Client: What is the target?

Consultant: It is a DUF7344 domain-containing protein from Haloarculaceae, possibly a single domain of it. The structures and binding effects discussed here are computed, and however reasonable they look, none is measured.

Client: Here is the target sequence: MTQIHSDTDGTLVGAVELTDSDRHRLLTDERRRIALDVLSDRPGPVHLDELATEVATRESDTAMADPSAVERAAIALHHNHLPRLAASDIVEYDPETRQVH

And here is the starting nanobody, numbered sequentially like the target: QVQLQESGGGLVQPGGSLRLSCTASESRGIIVIMGWYRQISGKERELVARIRRVNGKTDYSDSVKGRFTITRDNTKNTVYLQMNSLKRGDTAVYYCNAVLLSGYDEYDIWGQGTQVTVSS

The predicted pose of the binder on its target:
């Protein structure tokens, strides 16, 4: 008598935890939104280090992000976000000069 | 849900001009590109012009370069297509398009289309 009660409508009502995939997607959206806002506010190319500093600062909701948060943002922007955005022709990114426009 | 509202189509003589507009009502994702496609009767939908959010970089099909100009009003989520020197071959339904980001996914949304007819 341990049969789980299931509604034939396929709806199991209750608290739904975010999966690891959902959490990753939400954080990716916020970081990409911040990066695109920074890039759209600037008149010319932006160096990766400047972009990472702004992204980390805005993510931390403080006046200044700690250096390790800046480094983590730079790594993610360089290896993940900027290559994907450039592949879709949303930005231009030169990984050798680390300039974004 | 994001919706695109187009306007500005109509009937015009060869050599005339029209200005199309398209406004995005509300965005759940990040709009990164907006533009215009057209479908000439009996043909597949084709790119006309598009403009990027970052730097405002534009792309035009070869058939409209020099005659059409796409611009964006960042304050209103609105793009415009100024169509000059219209030819009978420009007769088509023109569709506004927006490209949005959500997570790693890109997806398109489309307007309902507006008819442009070039005829004497």
């Amino acid at each position: 008598m341990t049969q789980i009660h299931s509604d034939t409508d396929g709806t199991l009502v209750g608290a739904v935890e975010l999966t690891d995939s959902d959490r990753h997607r939400l954080l990716t959206d916020e970081r990409r939104r911040i990066a695109l806002d920074v890039l759209s506010d600037r008149p010319g190319p932006v160096h990766l280090d400047e972009l990472a500093t702004e992204v980390a600062t805005r993510e931390s909701d403080t006046a200044m992000a700690d250096p390790s948060a800046v480094e983590r943002a730079a790594i993610a922007l360089h290896h993940n976000h900027l290559p994907r955005l450039a592949a879709s022709d949303i930005v231009e990114y030169d990984p050798e000069t680390r300039q974004v426009h | 849900q994001v919706q695109l509202q187009e306007s500005g189509g109509g009937l015009v003589q060869p050599g005339g001009s029209l200005r199309l507009s398209c406004t995005a009502s509300e965005s759940r994702g990040i709009i990164v590109i907006m533009g215009w496609y057209r479908q000439i009767s009996g043909k597949e939908r084709e790119l006309v012009a598009r403009i990027r959010r970052v730097n405002g970089k534009t792309d035009y099909s070869d058939s409209v370069k020099g005659r059409f100009t796409i611009t964006r009003d960042n304050t209103k989520n609105t793009v415009y297509l100024q169509m000059n020197s219209l030819k009978r071959g420009d007769t088509a339904v023109y569709y506004c398009n927006a490209v949005l980001l959500s997570g790693y996914d890109e997806y398109d949304i489309w307007g309902q289309g507006t008819q442009v007819t070039v005829s004497s």

Where does it sit?

Consultant: It covers a charged helical surface, including the target's D29, R32, R33, D37 and R84, and a neighbouring loop made of D89, I90 and V91. The binder's CDR1 reaches R33, L36 and I90, CDR2 forms salt bridges with D37, D89 and E92, and CDR3 lies around D29, R32 and R84. Mutations all refer to the binder, and each variant is compared with its parent, the best design up to that point.

Client: What does R52H do in CDR2?

Consultant: It comes out far behind in the prediction. R52 forms a salt bridge with the target's D89 and rests against I90, whereas the variant cannot be placed reliably. Histidine is shorter and mostly uncharged, so it probably cannot replace that bridge.

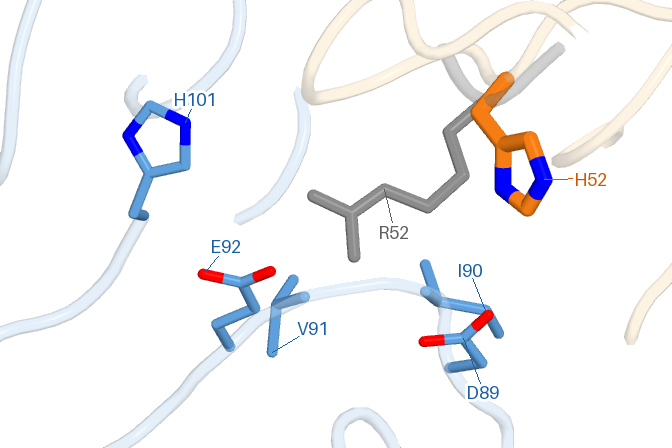
R52H is shown near the target's D89, I90 and E92, with the old side chain gray, the new one orange and target residues blue. Dashes in these pictures mark polar contacts in a single prediction; the discussion ignores those that don't recur across predictions.

Client: And V32I, in CDR1?

Consultant: This also falls far behind in the prediction. V32 touches the target's I90, and with isoleucine the model finds no convincing arrangement. The spot may be too snug for an extra carbon.

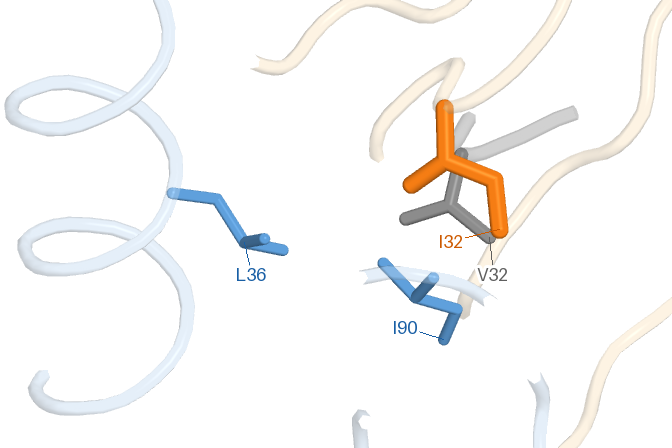
V32I is shown with the target's L36 and I90.

Client: What about M34K, also in CDR1?

Consultant: The prediction puts it ahead, so it becomes the parent. M34 has no lasting target contact, but lysine's amino group hydrogen-bonds to the backbone of the target's S88, plausibly adding an anchor. The binder's G29 also gains a backbone hydrogen bond to R33. Its R50 loses the bridge to D89, while its D59 is no longer close to that like charge.

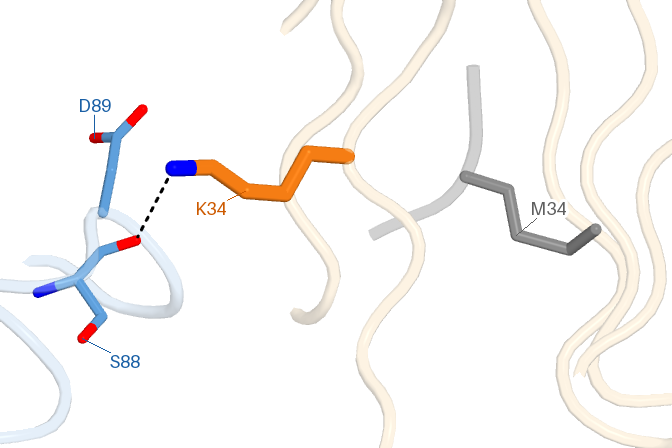
M34K is shown beside the target's S88 and D89.

Client: How does R52Y fare?

Consultant: It lands far behind in the prediction. In this parent, R52 lies along the target's D89 through E92 and forms salt bridges with both acids. Tyrosine only touches D89, and a new bridge from the binder's K34 to D89 does not compensate. As with histidine, the missing long, positive side chain is the likely cause.

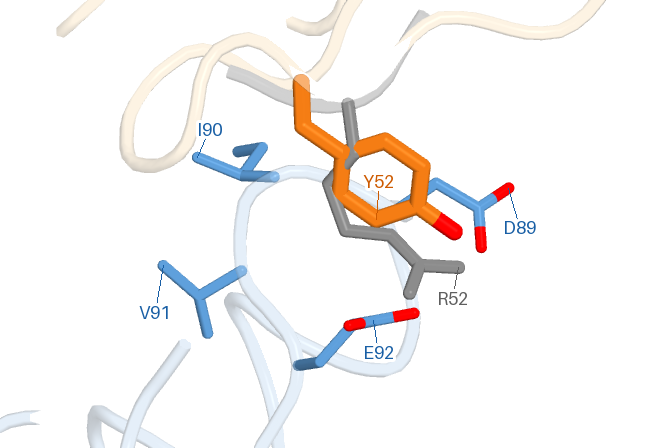
R52Y is shown with the target's D89, I90, V91 and E92.

Client: What happens with I30K/L101I, in CDR1 and CDR3?

Consultant: The pair comes out far behind in the prediction. I30 rests against the target's D29, R32 and R33, and L101 against I90, but the variant has no dependable placement. Lysine could be repelled by those arginines, or isoleucine's branching could fit poorly. Their effects cannot be separated here.

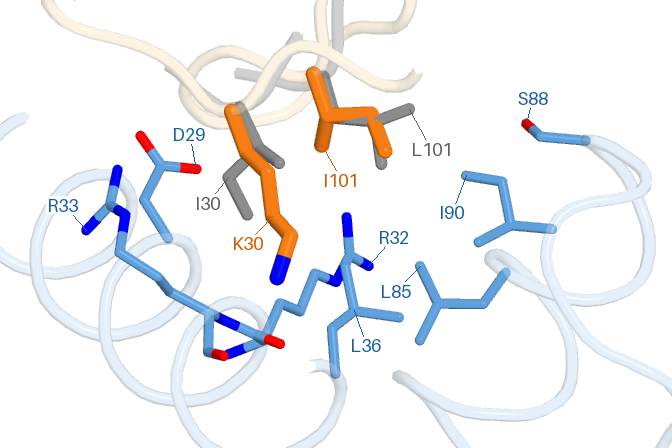
I30K/L101I is laid onto the earlier design's pose, near the target's D29, R32, R33 and I90.

Client: And S102Q/G103S in CDR3?

Consultant: The prediction is about level, and the parent stays. Glutamine only grazes the target's D29, much as S102 grazes R25 and D29. S103 keeps glycine's backbone hydrogen bonds to D29 and R32 and adds contact with R25. Preserving those bonds may be why the pair is tolerated.

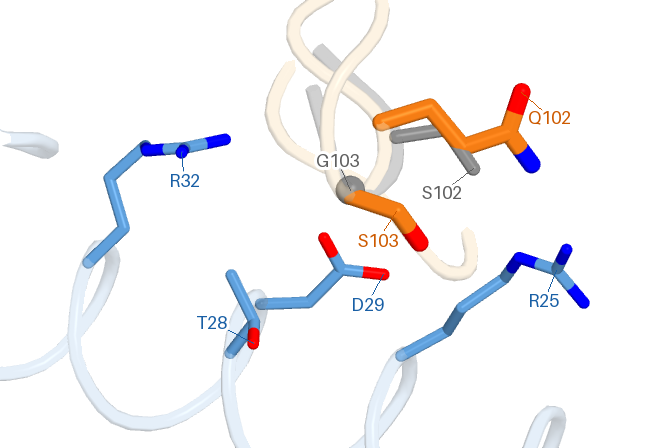
S102Q/G103S is shown with the target's R25, T28, D29 and R32.

Client: What does R53W do in CDR2?

Consultant: It drops far behind in the prediction. R53 forms a salt bridge with the target's D37, hydrogen-bonds to S40 and touches I90. The tryptophan variant yields no trustworthy complex, perhaps because a bulky, rigid ring cannot reproduce arginine's flexible polar reach.

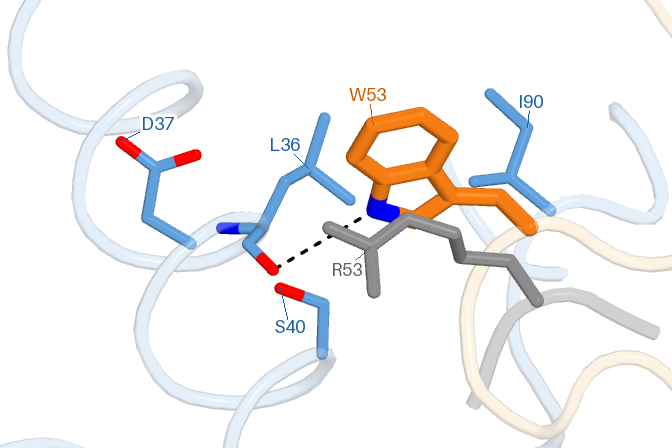
R53W is shown with the target's L36, D37, S40 and I90.

Client: How about G103R?

Consultant: The prediction places it far behind. The backbone of G103 bonds to the target's D29 and R32, and with arginine the binder's position becomes uncertain. A long cation probably finds both crowding and repulsion beside this arginine-rich surface.

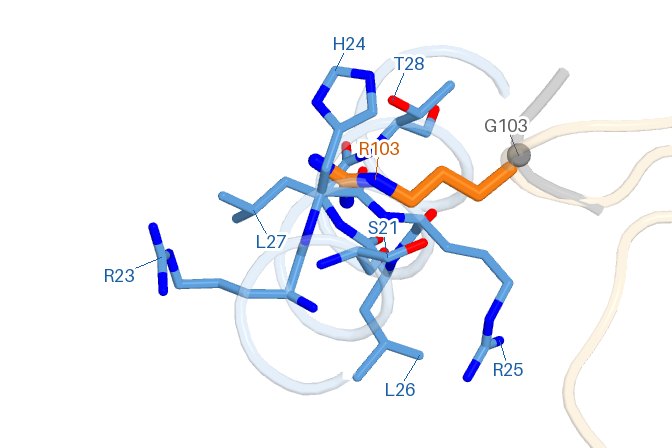
G103R is laid onto the earlier design's pose, near the target's H24, R25 and T28.

Client: And L101M?

Consultant: This one comes out ahead in the prediction and joins K34 in the parent. Leucine touches the target's I90, while methionine settles against R32, R84 and L85. Its flexible, unbranched chain seems suited to lying between the leucine and the arginines' hydrocarbon stems. The binder also gains a hydrogen bond from S102 to D29 and a salt bridge from E106 to R84.

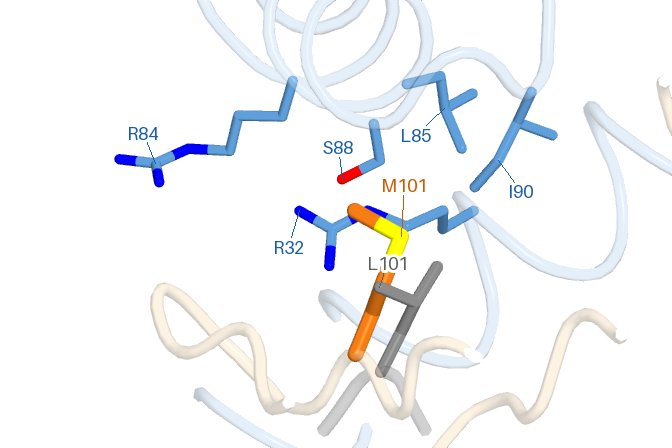
L101M is shown among the target's R32, R84, L85 and I90.

Client: What does G103A do?

Consultant: It finishes behind in the prediction. Alanine adds contact with the target's R25 and T28, but its backbone bonds to D29 and R84 instead of D29 and R32, and the binder's S102 loses its bond to D29. That rearrangement may be the cost. Size alone cannot explain it, since serine is tolerated alongside S102Q in an earlier parent.

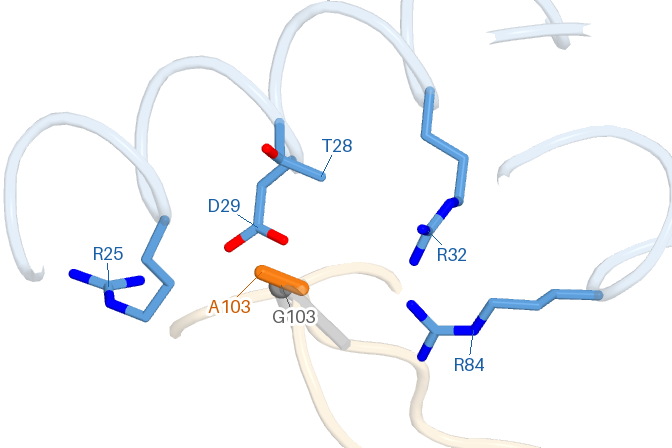
G103A is shown with the target's R25, T28, D29, R32 and R84.

Client: What about M101I?

Consultant: The prediction leaves it behind. Methionine's contacts with the target's R32, R84 and L85 give way to glancing ones around the same area, and the binder's E106 loses its bridge to R84. Like leucine, isoleucine is branched and shorter, so it probably lacks the reach.

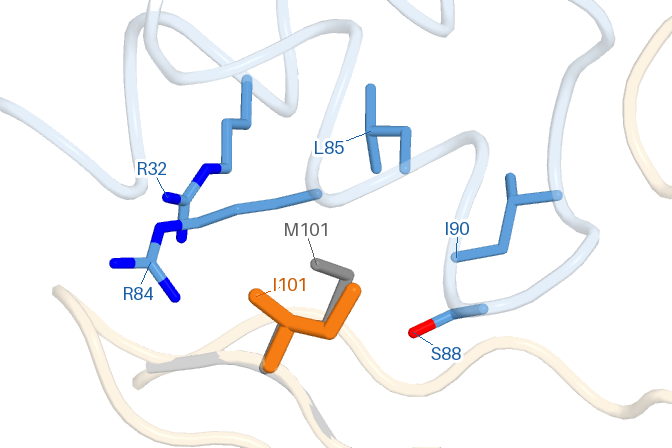
M101I is shown with the target's R32, R84, L85, S88 and I90.

Client: And N55G in CDR2?

Consultant: It moves ahead in the prediction and is carried forward. N55 touches the target's H101, whereas glycine has no persistent contact. However, the binder's V54 gains a backbone-to-backbone hydrogen bond with I90, and R52 gains contact with I90 and V91, although K57 loses its bridge to E92. Glycine's flexibility may let its neighbours sit better.

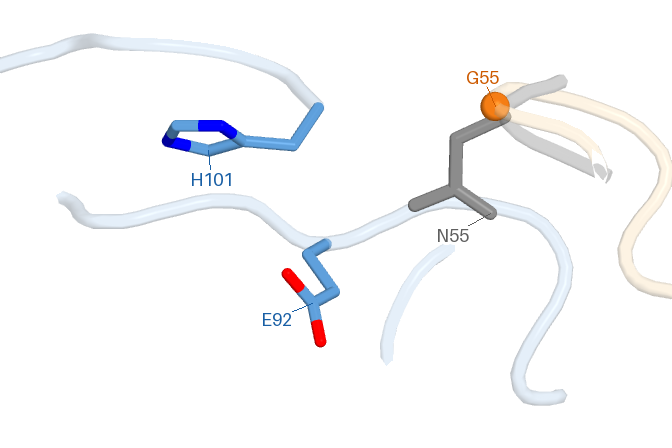
N55G is shown near the target's E92 and H101.

Client: How does G29N fare in CDR1?

Consultant: It ends up far behind in the prediction. Glycine's backbone hydrogen-bonds to the target's R33, while asparagine merely brushes D29 and R33. The binder's R28 picks up a backbone bond to R33, but S102 loses its bond to D29. The loop may need glycine's shape here, though these modest shifts do not fully explain so large a drop.

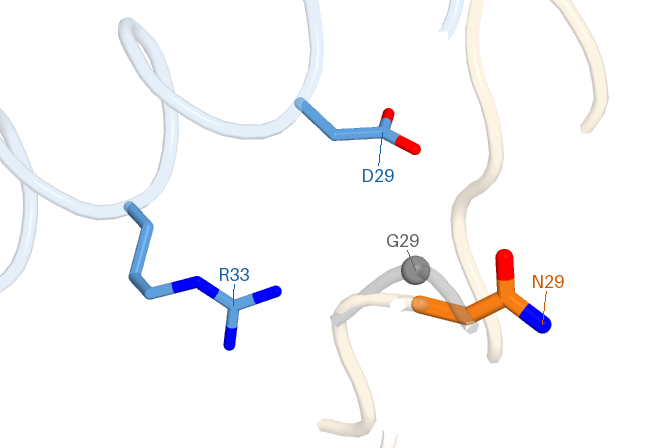
G29N is shown with the target's D29 and R33.

Client: What happens with V54I/Y104D, in CDR2 and CDR3?

Consultant: Together they come out ahead in the prediction, and both enter the parent. I54 keeps valine's contacts with the target's L39 and V91 and its backbone bond to I90, trading H101 for L36 and S40. D104 keeps the backbone bond to R84 but gives up tyrosine's packing there. The binder's R53 also loses its bridge to D37. Fuller hydrophobic contact could help, as could an acid near the target's arginines, but neither mutation is tested alone.

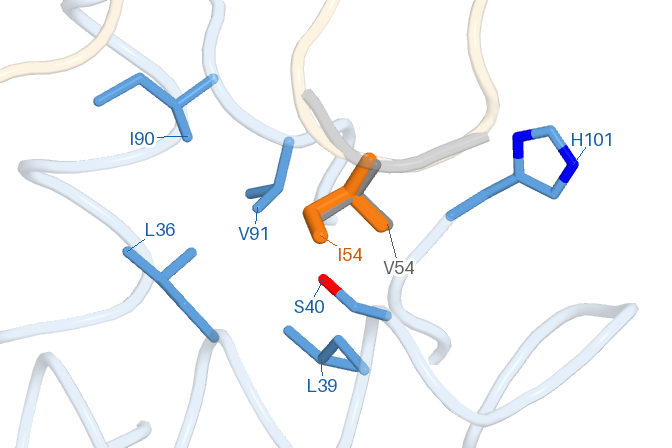
V54I is shown with the target's L36, L39, S40, I90 and V91.

Client: And K34M?

Consultant: Restoring methionine puts the design far behind in the prediction. The hydrogen bond to the target's S88 backbone disappears and the binder shifts, losing its G29 bond to R33 and its I30 contact with R32. This supports the idea that lysine holds CDR1 in place.

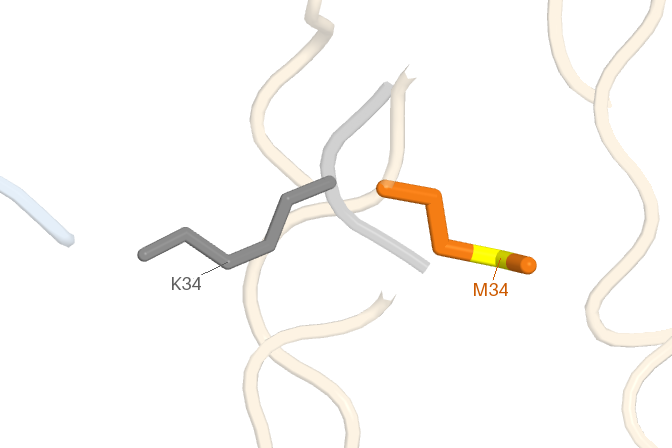
K34M is shown with the old binder laid onto the new pose and no target residue close enough to draw.

Client: What does S102E do?

Consultant: It makes little difference in the prediction, so the parent is kept. Serine and glutamate both just skim the target's R25 and D29, suggesting that this side chain contributes little.

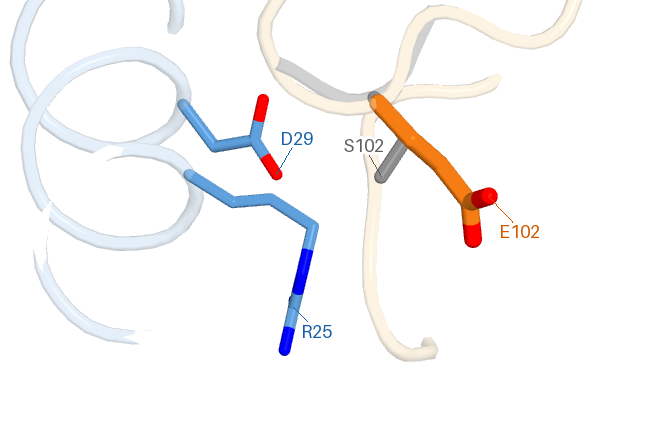
S102E is shown near the target's R25 and D29.

Client: Which design is best overall?

Consultant: It is M34K/V54I/N55G/L101M/Y104D, which comes out far ahead of the start in the prediction, with a confidently modelled interface. Its sequence is: QVQLQESGGGLVQPGGSLRLSCTASESRGIIVIKGWYRQISGKERELVARIRRIGGKTDYSDSVKGRFTITRDNTKNTVYLQMNSLKRGDTAVYYCNAVLMSGDDEYDIWGQGTQVTVSS

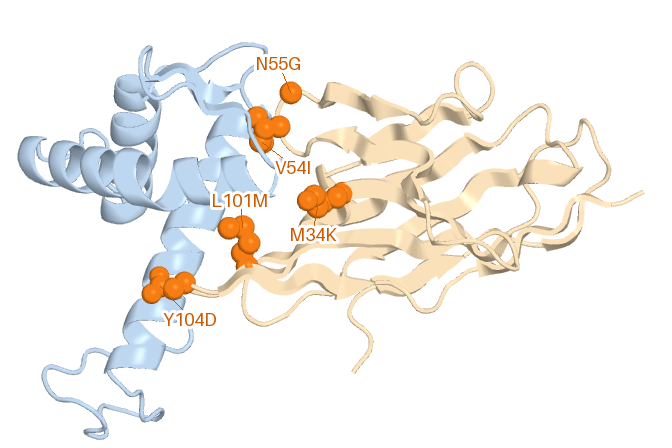
The whole final complex is shown with the target pale blue, the binder pale orange and the side chains that differ from the start as orange spheres.

Client: So what does this target want from a binder?

Consultant: Around the target's loop, the predictions favor long, positive side chains: the binder's K34 for the S88 backbone, R52 for D89 and E92, and R53 for nearby S40. Hydrophobic contact accompanies them, with the binder's V32 against I90 and I54 against L36, L39 and V91, helped by a flexible G55.

On the helical surface, they favor the binder's unbranched M101 against R32, R84 and L85, and G29 and G103, whose backbones bond to the target. The binder's I30 lies against R32 and R33, and E106 pairs with R84, though neither is tested alone. I54 and D104 are supported only as a pair, and position 102 appears permissive.

In the binder, the predictions argue against histidine or tyrosine at 52, tryptophan at 53, methionine at 34, isoleucine at 32 or 101, asparagine at 29, and arginine or alanine at 103.